A nanobody against a TfoX N-terminal domain

How does a binder take hold of a surface where greasy and charged groups sit side by side? That was the problem posed by this site on a TfoX N-terminal domain-containing protein. One of its strands mixed hydrophobic side chains with arginines, and aromatic rings lay nearby. Covering such a surface means displacing water without leaving polar groups short of partners.

The target sequence was: MPAPLPDYVTHSVELLSPLGAVRILRMFGGFGLYVDDVFMALVANEQLYLKADDTTRGRFEAAGCRPFVYEGGSKTVTMSYWTAPDDALESPALMLPWARLAFEAGLRARAAKTRTKRPPTRGKSSS

The starting nanobody was: DVQLVESGGGLVQPGGSLRLSCAASGDTSRIVAMGWYRQAPGKQRELVATIIDGEGPKYADSVKGRFTISRDNAKNTVYLQMNSLRPEDTAVYYCNAQKFGSGIYSYDYWGQGTLVTVSS

Predicted complex (target, then binder):
């Protein structure tokens, strides 16, 4: 039974829309967001979290962003998902630089997965 | 237009193991998630495990450490290895696939279900 999307999910889609075509996947405990077929964000606890990796995590940390923390876990571990700065929530234009970091992290994750399953001619590893 | 066929259910003693399989056929392009739900008598259907493209597997807390979901993308088949089974795992297990079409939301497809009974 489809329910209407909560406003915070609809707002998250709007914030990401300048980056590309947004699609929504219902997930365990929230929503997953794809942009141009790249999984790069999630919405949990009414908050948007953007994908980060070793290449980009420092930028989120330096801006005072918070990682998605699994509640109830025996160990709090920095997840691959982080909030954006509060001002980025005000408009898609302010969100866009952060959304691009998330999209690039999603692309790197997809490329790494493909390389582990295929024997292509190899350049530098990516994460 | 996806068809899902489950197999592998049956009767098993507590502490035993079963492996469920779910094969997807039809227009399987753009399937972005496959997983398992279960429904015990008198209860609502609940998520057990799911595999999402671009993300790792996710599990319900009640099955973590005991169940393992895996997917063979070449065959569009998802598996659920169920170990250390308990009577409370007794349920009909349903395969689910989520597929993107032309709209913003994914669309759900369901299998017919396979019964798992854990009883001494």
């Amino acid at each position: 039974m489809p329910a209407p999307l909560p406003d915070y999910v609809t707002h998250s889609v709007e914030l990401l829309s300048p980056l590309g075509a947004v699609r929504i996947l219902r997930m365990f405990g929230g929503f997953g967001l794809y942009v141009d077929d790249v999984f790069m964000a999630l919405v949990a606890n009414e908050q948007l979290y953007l994908k980060a990796d070793d290449t980009t995590r420092g930028r989120f940390e330096a801006a005072g962003c918070r990682p998605f923390v699994y509640e109830g876990g025996s160990k709090t571990v920095t997840m691959s998902y982080w909030t954006a700065p509060d001002d980025a929530l005000e408009s898609p234009a302010l969100m866009l630089p952060w959304a691009r970091l998330a999209f690039e992290a999603g692309l790197r994750a997809r490329a790494a997965k493909t390389r582990t399953k295929r024997p292509p001619t190899r350049g530098k590893s990516s994460s | 237009d996806v068809q899902l066929v489950e197999s592998g259910g049956g009767l098993v003693q507590p502490g035993g193991s079963l492996r469920l399989s779910c094969a997807a056929s039809g227009d399987t392009s753009r399937i972005v998630a496959m997983g398992w739900y279960r429904q015990a008598p008198g209860k609502q259907r609940e998520l057990v495990a799911t595999i999402i493209d671009g993300e790792g597997p996710k599990y319900a807390d009640s099955v973590k450490g005991r169940f393992t979901i895996s997917r063979d993308n070449a065959k569009n088949t998802v598996y659920l290895q169920m170990n250390s089974l308990r009577p409370e795992d007794t349920a009909v297990y349903y395969c689910n696939a989520q597929k993107f079409g032309s709209g913003i939301y994914s669309y759900d497809y369901w299998g017919q279900g396979t019964l798992v009974t854990v009883s001494s």

We number residues sequentially along each chain, without an antibody numbering scheme. Every structure and outcome here came from prediction, and none was measured. Each substitution was made in the binder and judged against the current lead, the best design up to that point.

Trial 1. We began with Y105S, in CDR3. The tyrosine lay against the target's L5, I24 and R26 and hydrogen-bonded to R26. Predicted binding improved, and this variant became the current lead. Serine only grazed those same residues, so the contacts offered no explanation for the gain. The ring was apparently dispensable.

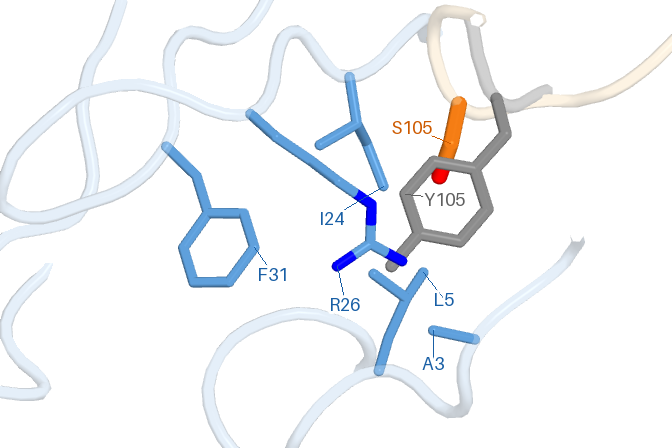
Y105S beside target L5, I24 and R26, with the old side chain in gray, the new one in orange and target residues in blue. Dashes in these pictures mark polar contacts in a single prediction; the discussion ignores those that don't recur across predictions.

Trial 2. R30L replaced a CDR1 arginine that sat close to another positive charge, the target's R23. The complex was likely far looser than with the current lead, and no reliable binding arrangement emerged. Removing a like charge might have been expected to help. Perhaps the arginine supported the shape of its loop, or leucine suited this polar spot poorly.

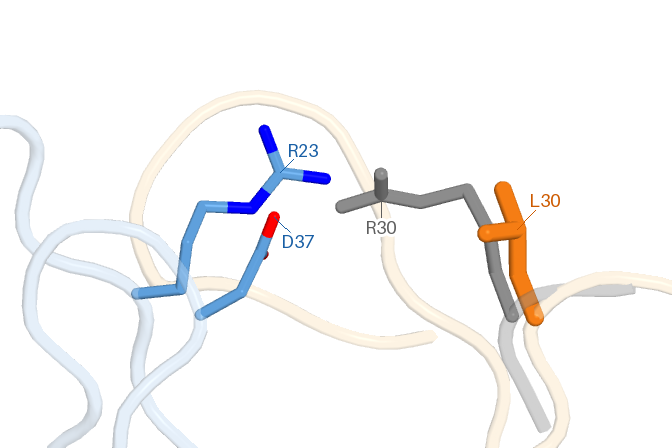
R30L laid onto the earlier design's pose, near target R23 and D37.

Trial 3. E55Y changed a CDR2 glutamate that touched the target's F39 and Y81, hydrogen-bonded to Y81 and formed a salt bridge with target K51. The substitution likely favored complex formation, and it was carried forward. Tyrosine gave up those polar bonds but rested against target M27, F39, L42 and Y81, while the binder's K58 came against target Y70. In such a hydrophobic patch, burying a ring was probably worth more than pairing a charge.

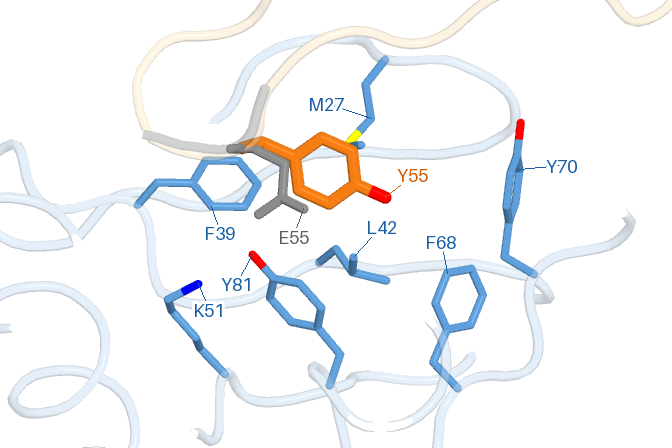
E55Y among target M27, F39, L42, K51 and Y81.

Trial 4. Y55N put a small amide in place of that ring, which had been touching target M27, F39, L42 and Y81. Following the substitution, the modelled complex was less stable, so tyrosine stayed. Asparagine touched F39 and restored a hydrogen bond to Y81, but no longer reached M27 or L42. Elsewhere, binder K58 left target Y70 and binder D61 met target G72. Glutamate and asparagine both bonded to Y81 and both trailed tyrosine, suggesting that nonpolar coverage mattered more.

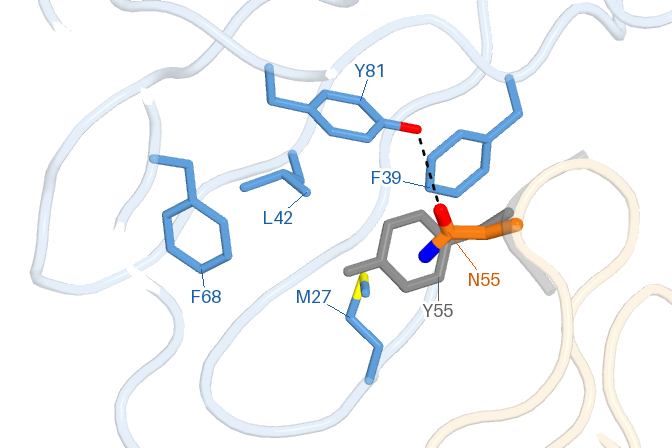
Y55N with target M27, F39, L42 and Y81.

Trial 5. I104L exchanged one isomer for another in CDR3. The isoleucine touched the target's V13, and its backbone hydrogen-bonded to that of target I24. Predicted binding worsened sharply, and the variant could not be placed on the target with confidence. Isoleucine branches next to the backbone and favors an extended strand, whereas leucine branches farther out. That difference may have disturbed the backbone pairing or the fit against V13.

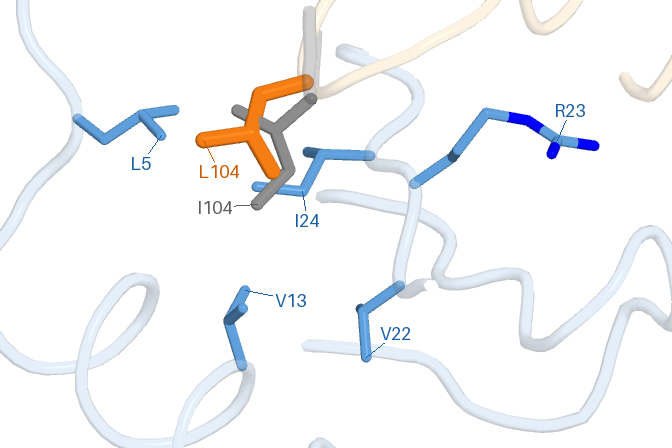
I104L near target V13, R23 and I24.

Trial 6. D53H altered a CDR2 aspartate whose contact with the target's Y34 was a hydrogen bond involving backbone. The resulting complex was likely much looser than with the current lead, with no trustworthy pose to inspect. A backbone bond depends on loop geometry, so the short, charged aspartate may have held a turn that the bulkier histidine could not.

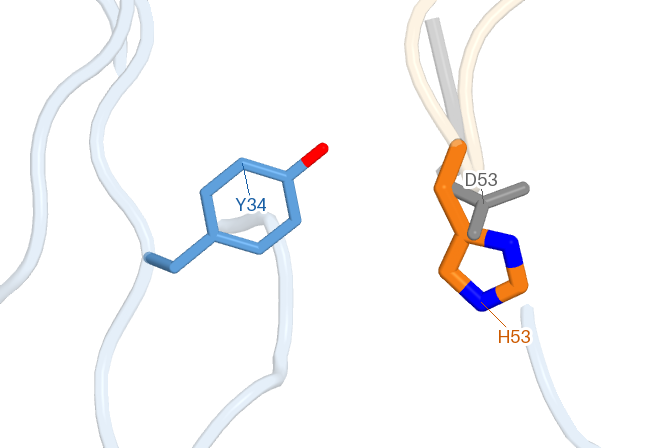
D53H laid onto the earlier design's pose, beside target Y34.

Trial 7. K58L replaced a CDR2 lysine that leaned on the target's F28 and Y70. This likely favored complex formation, and the variant became the current lead. Leucine only brushed target M27 and F28. Binder D61 gained contact with target G72, while binder Y55 lost target L42 and binder A60 lost target F28. With so little new packing, any benefit may have come from removing a charge from nonpolar surroundings.

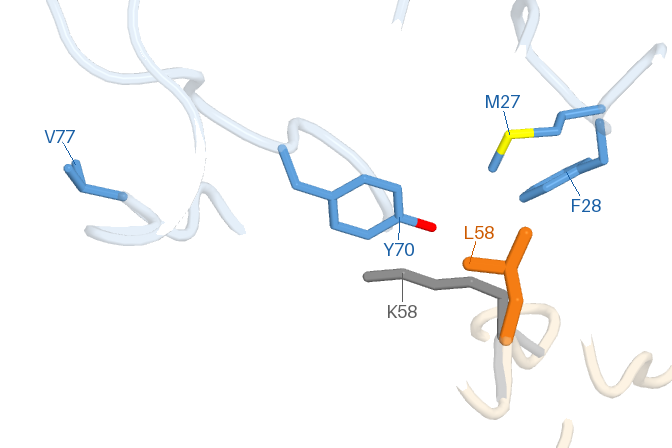
K58L near target M27, F28 and Y70.

Trial 8. G101R added a long, charged side chain in CDR3, where glycine made a backbone hydrogen bond to the target's R23. Following the substitution, the computed complex was about equally stable, and the current lead stood. The hydrogen bond survived, and the arginine probably pointed into solvent, where its size and charge mattered little.

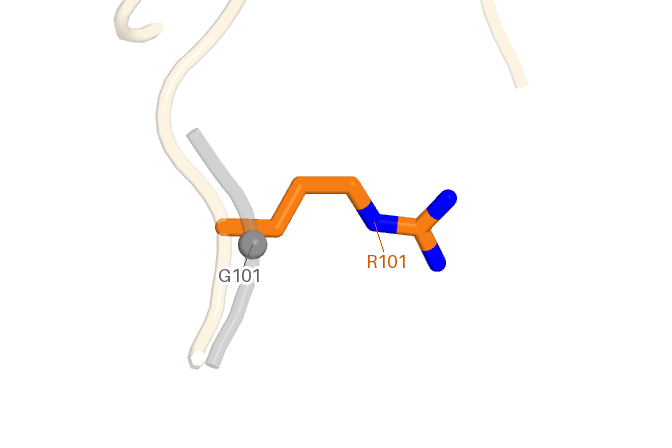
G101R, with no target residue close enough to be drawn.

Trial 9. S105Y restored the original tyrosine where serine was grazing target L5, I24 and R26. Predicted binding held, so serine remained. The ring touched target P2, L5 and I24 without regaining its hydrogen bond to R26. Binder K64 bonded to the backbone of target G72, but binder D61 lost target G72 and G73, and binder S106 lost target L25. These changes may have cancelled out, and serine's earlier advantage apparently depended on the rest of the binder.

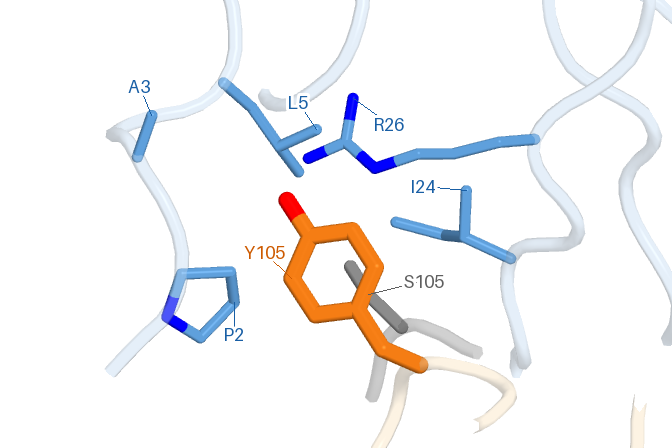
S105Y beside target P2, L5, I24 and R26.

Trial 10. S106R changed a CDR3 serine that paired backbone to backbone with the target's I24 and touched its L25. The complex was likely far looser than with the current lead. The binder shifted, and arginine found no lasting partner. Binder I104 left target V13 and binder D61 left target G72 and G73, although binder Y55 reached target M79. There was probably no room for arginine beside the paired strands.

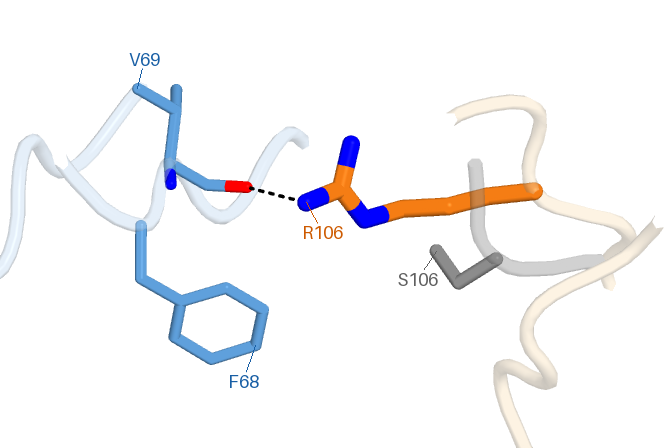
S106R with the old binder laid onto the new pose, near target F68 and V69.

Trial 11. F100E replaced a CDR3 phenylalanine nestled against the target's R23, I24 and Y34. The substitution likely disfavored complex formation strongly, and prediction yielded no dependable pose. Although glutamate could in principle pair with R23, it probably could not replace a flat ring covering both the arginine and its less polar neighbors.

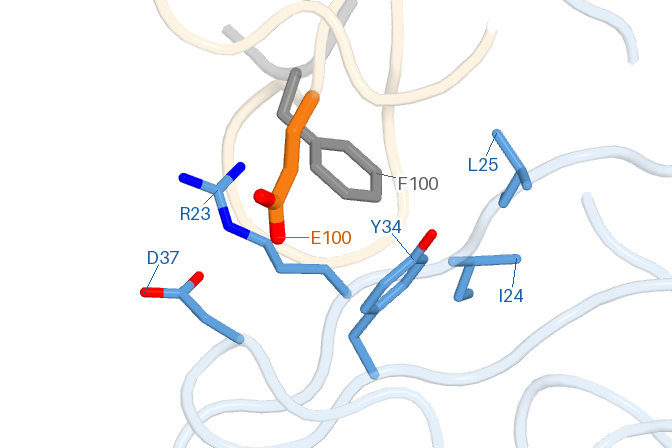
F100E laid onto the earlier design's pose, near target R23, I24 and Y34.

Trial 12. L58I moved the branch point of a leucine that lightly touched target M27 and F28. Following the substitution, the modelled complex was about as stable as before, and leucine was kept. Isoleucine just reached M27. Exact shape seemed unimportant here, consistent with the earlier gain having come from losing lysine.

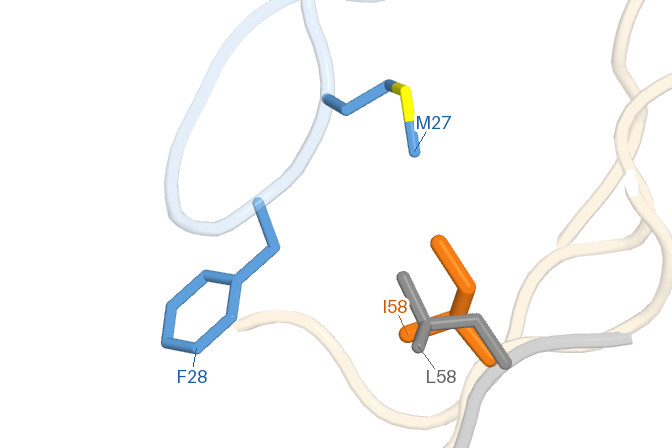
L58I beside target M27 and F28.

Trial 13. S106L put a bulky, uncharged group in place of the serine that paired with target I24 and touched target L25. Predicted binding worsened greatly. Leucine still touched L25, but the backbone pairing with I24 disappeared. Binder Q98 also lost its hydrogen bond to target R26, and binder D61 lost target G72 and G73, while binder Y55 regained target L42. Taken with the arginine result, this suggested that bulk pried the strands apart.

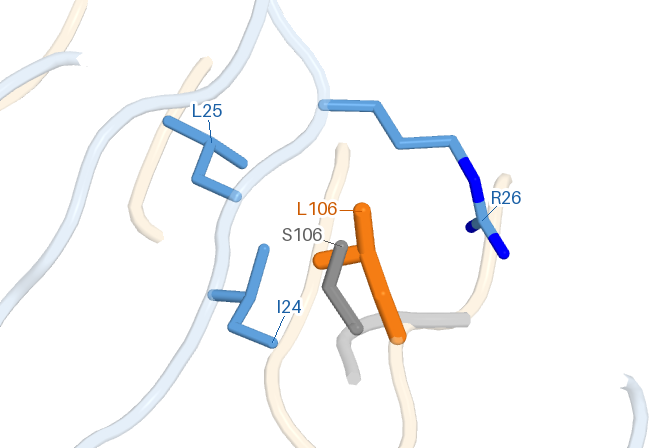
S106L against target I24, L25 and R26.

Trial 14. S106A removed only the hydroxyl from that serine, again at target I24 and L25. The complex was likely no different in stability from that of the current lead, which was retained. Alanine kept the backbone bond to I24, though the contact with L25 lapsed, as did those of binder D61 with target G72 and G73. Small size, more than the hydroxyl, appeared to be the requirement.

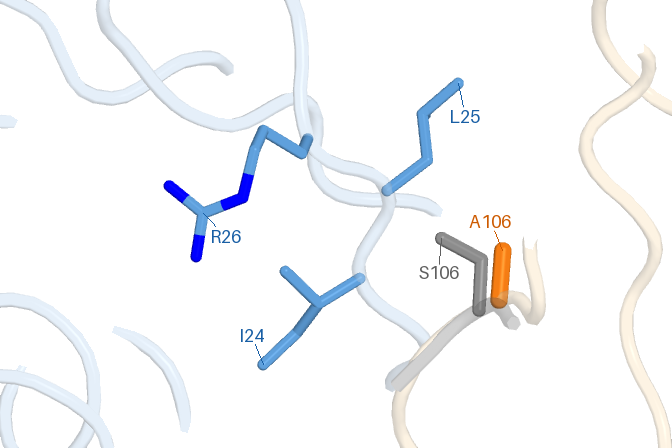
S106A against target I24, L25 and R26.

Trial 15. S102Q lengthened a CDR3 serine that just skimmed the target's R23. It likely left complex formation unaffected and was not adopted. Glutamine made no persistent contact, probably because it faced solvent. Binder D61 again lost target G72 and G73 at no evident cost, suggesting that those contacts were peripheral.

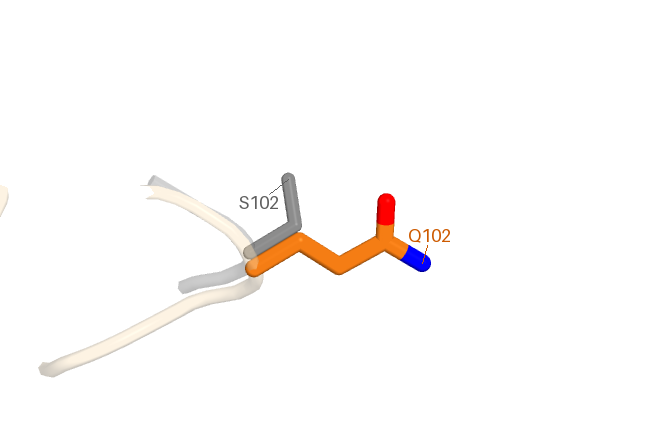
S102Q, with no target residue near enough to be shown.

The best design overall carried E55Y/K58L/Y105S and was predicted to bind far better than the starting nanobody, with a confidently modelled interface.

Its sequence was: DVQLVESGGGLVQPGGSLRLSCAASGDTSRIVAMGWYRQAPGKQRELVATIIDGYGPLYADSVKGRFTISRDNAKNTVYLQMNSLRPEDTAVYYCNAQKFGSGISSYDYWGQGTLVTVSS

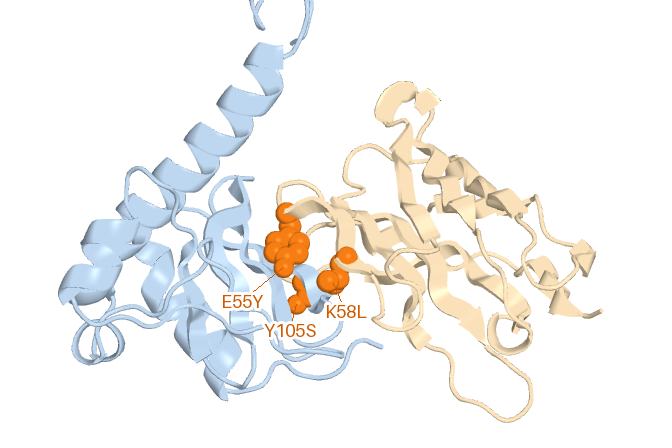
The whole final complex, with the target in pale blue, the binder in pale orange and the side chains that differ from the start as orange spheres.

So what did this target want? The predictions favored a CDR3 paired with the target strand from R23 to R26, with phenylalanine at binder position 100, isoleucine at 104 and a small residue, serine or alanine, at 106. In CDR2 they favored tyrosine at 55, covering target M27, F39 and Y81, and an aliphatic side chain over lysine at 58. Binder positions 101, 102 and 105 tolerated the alternatives tried. The predictions argued against bulk at 106, glutamate at 100, leucine at 104 and a polar replacement for the ring at 55. They also favored keeping the binder's R30 and D53, although only one alternative to each was tried and their roles remained uncertain.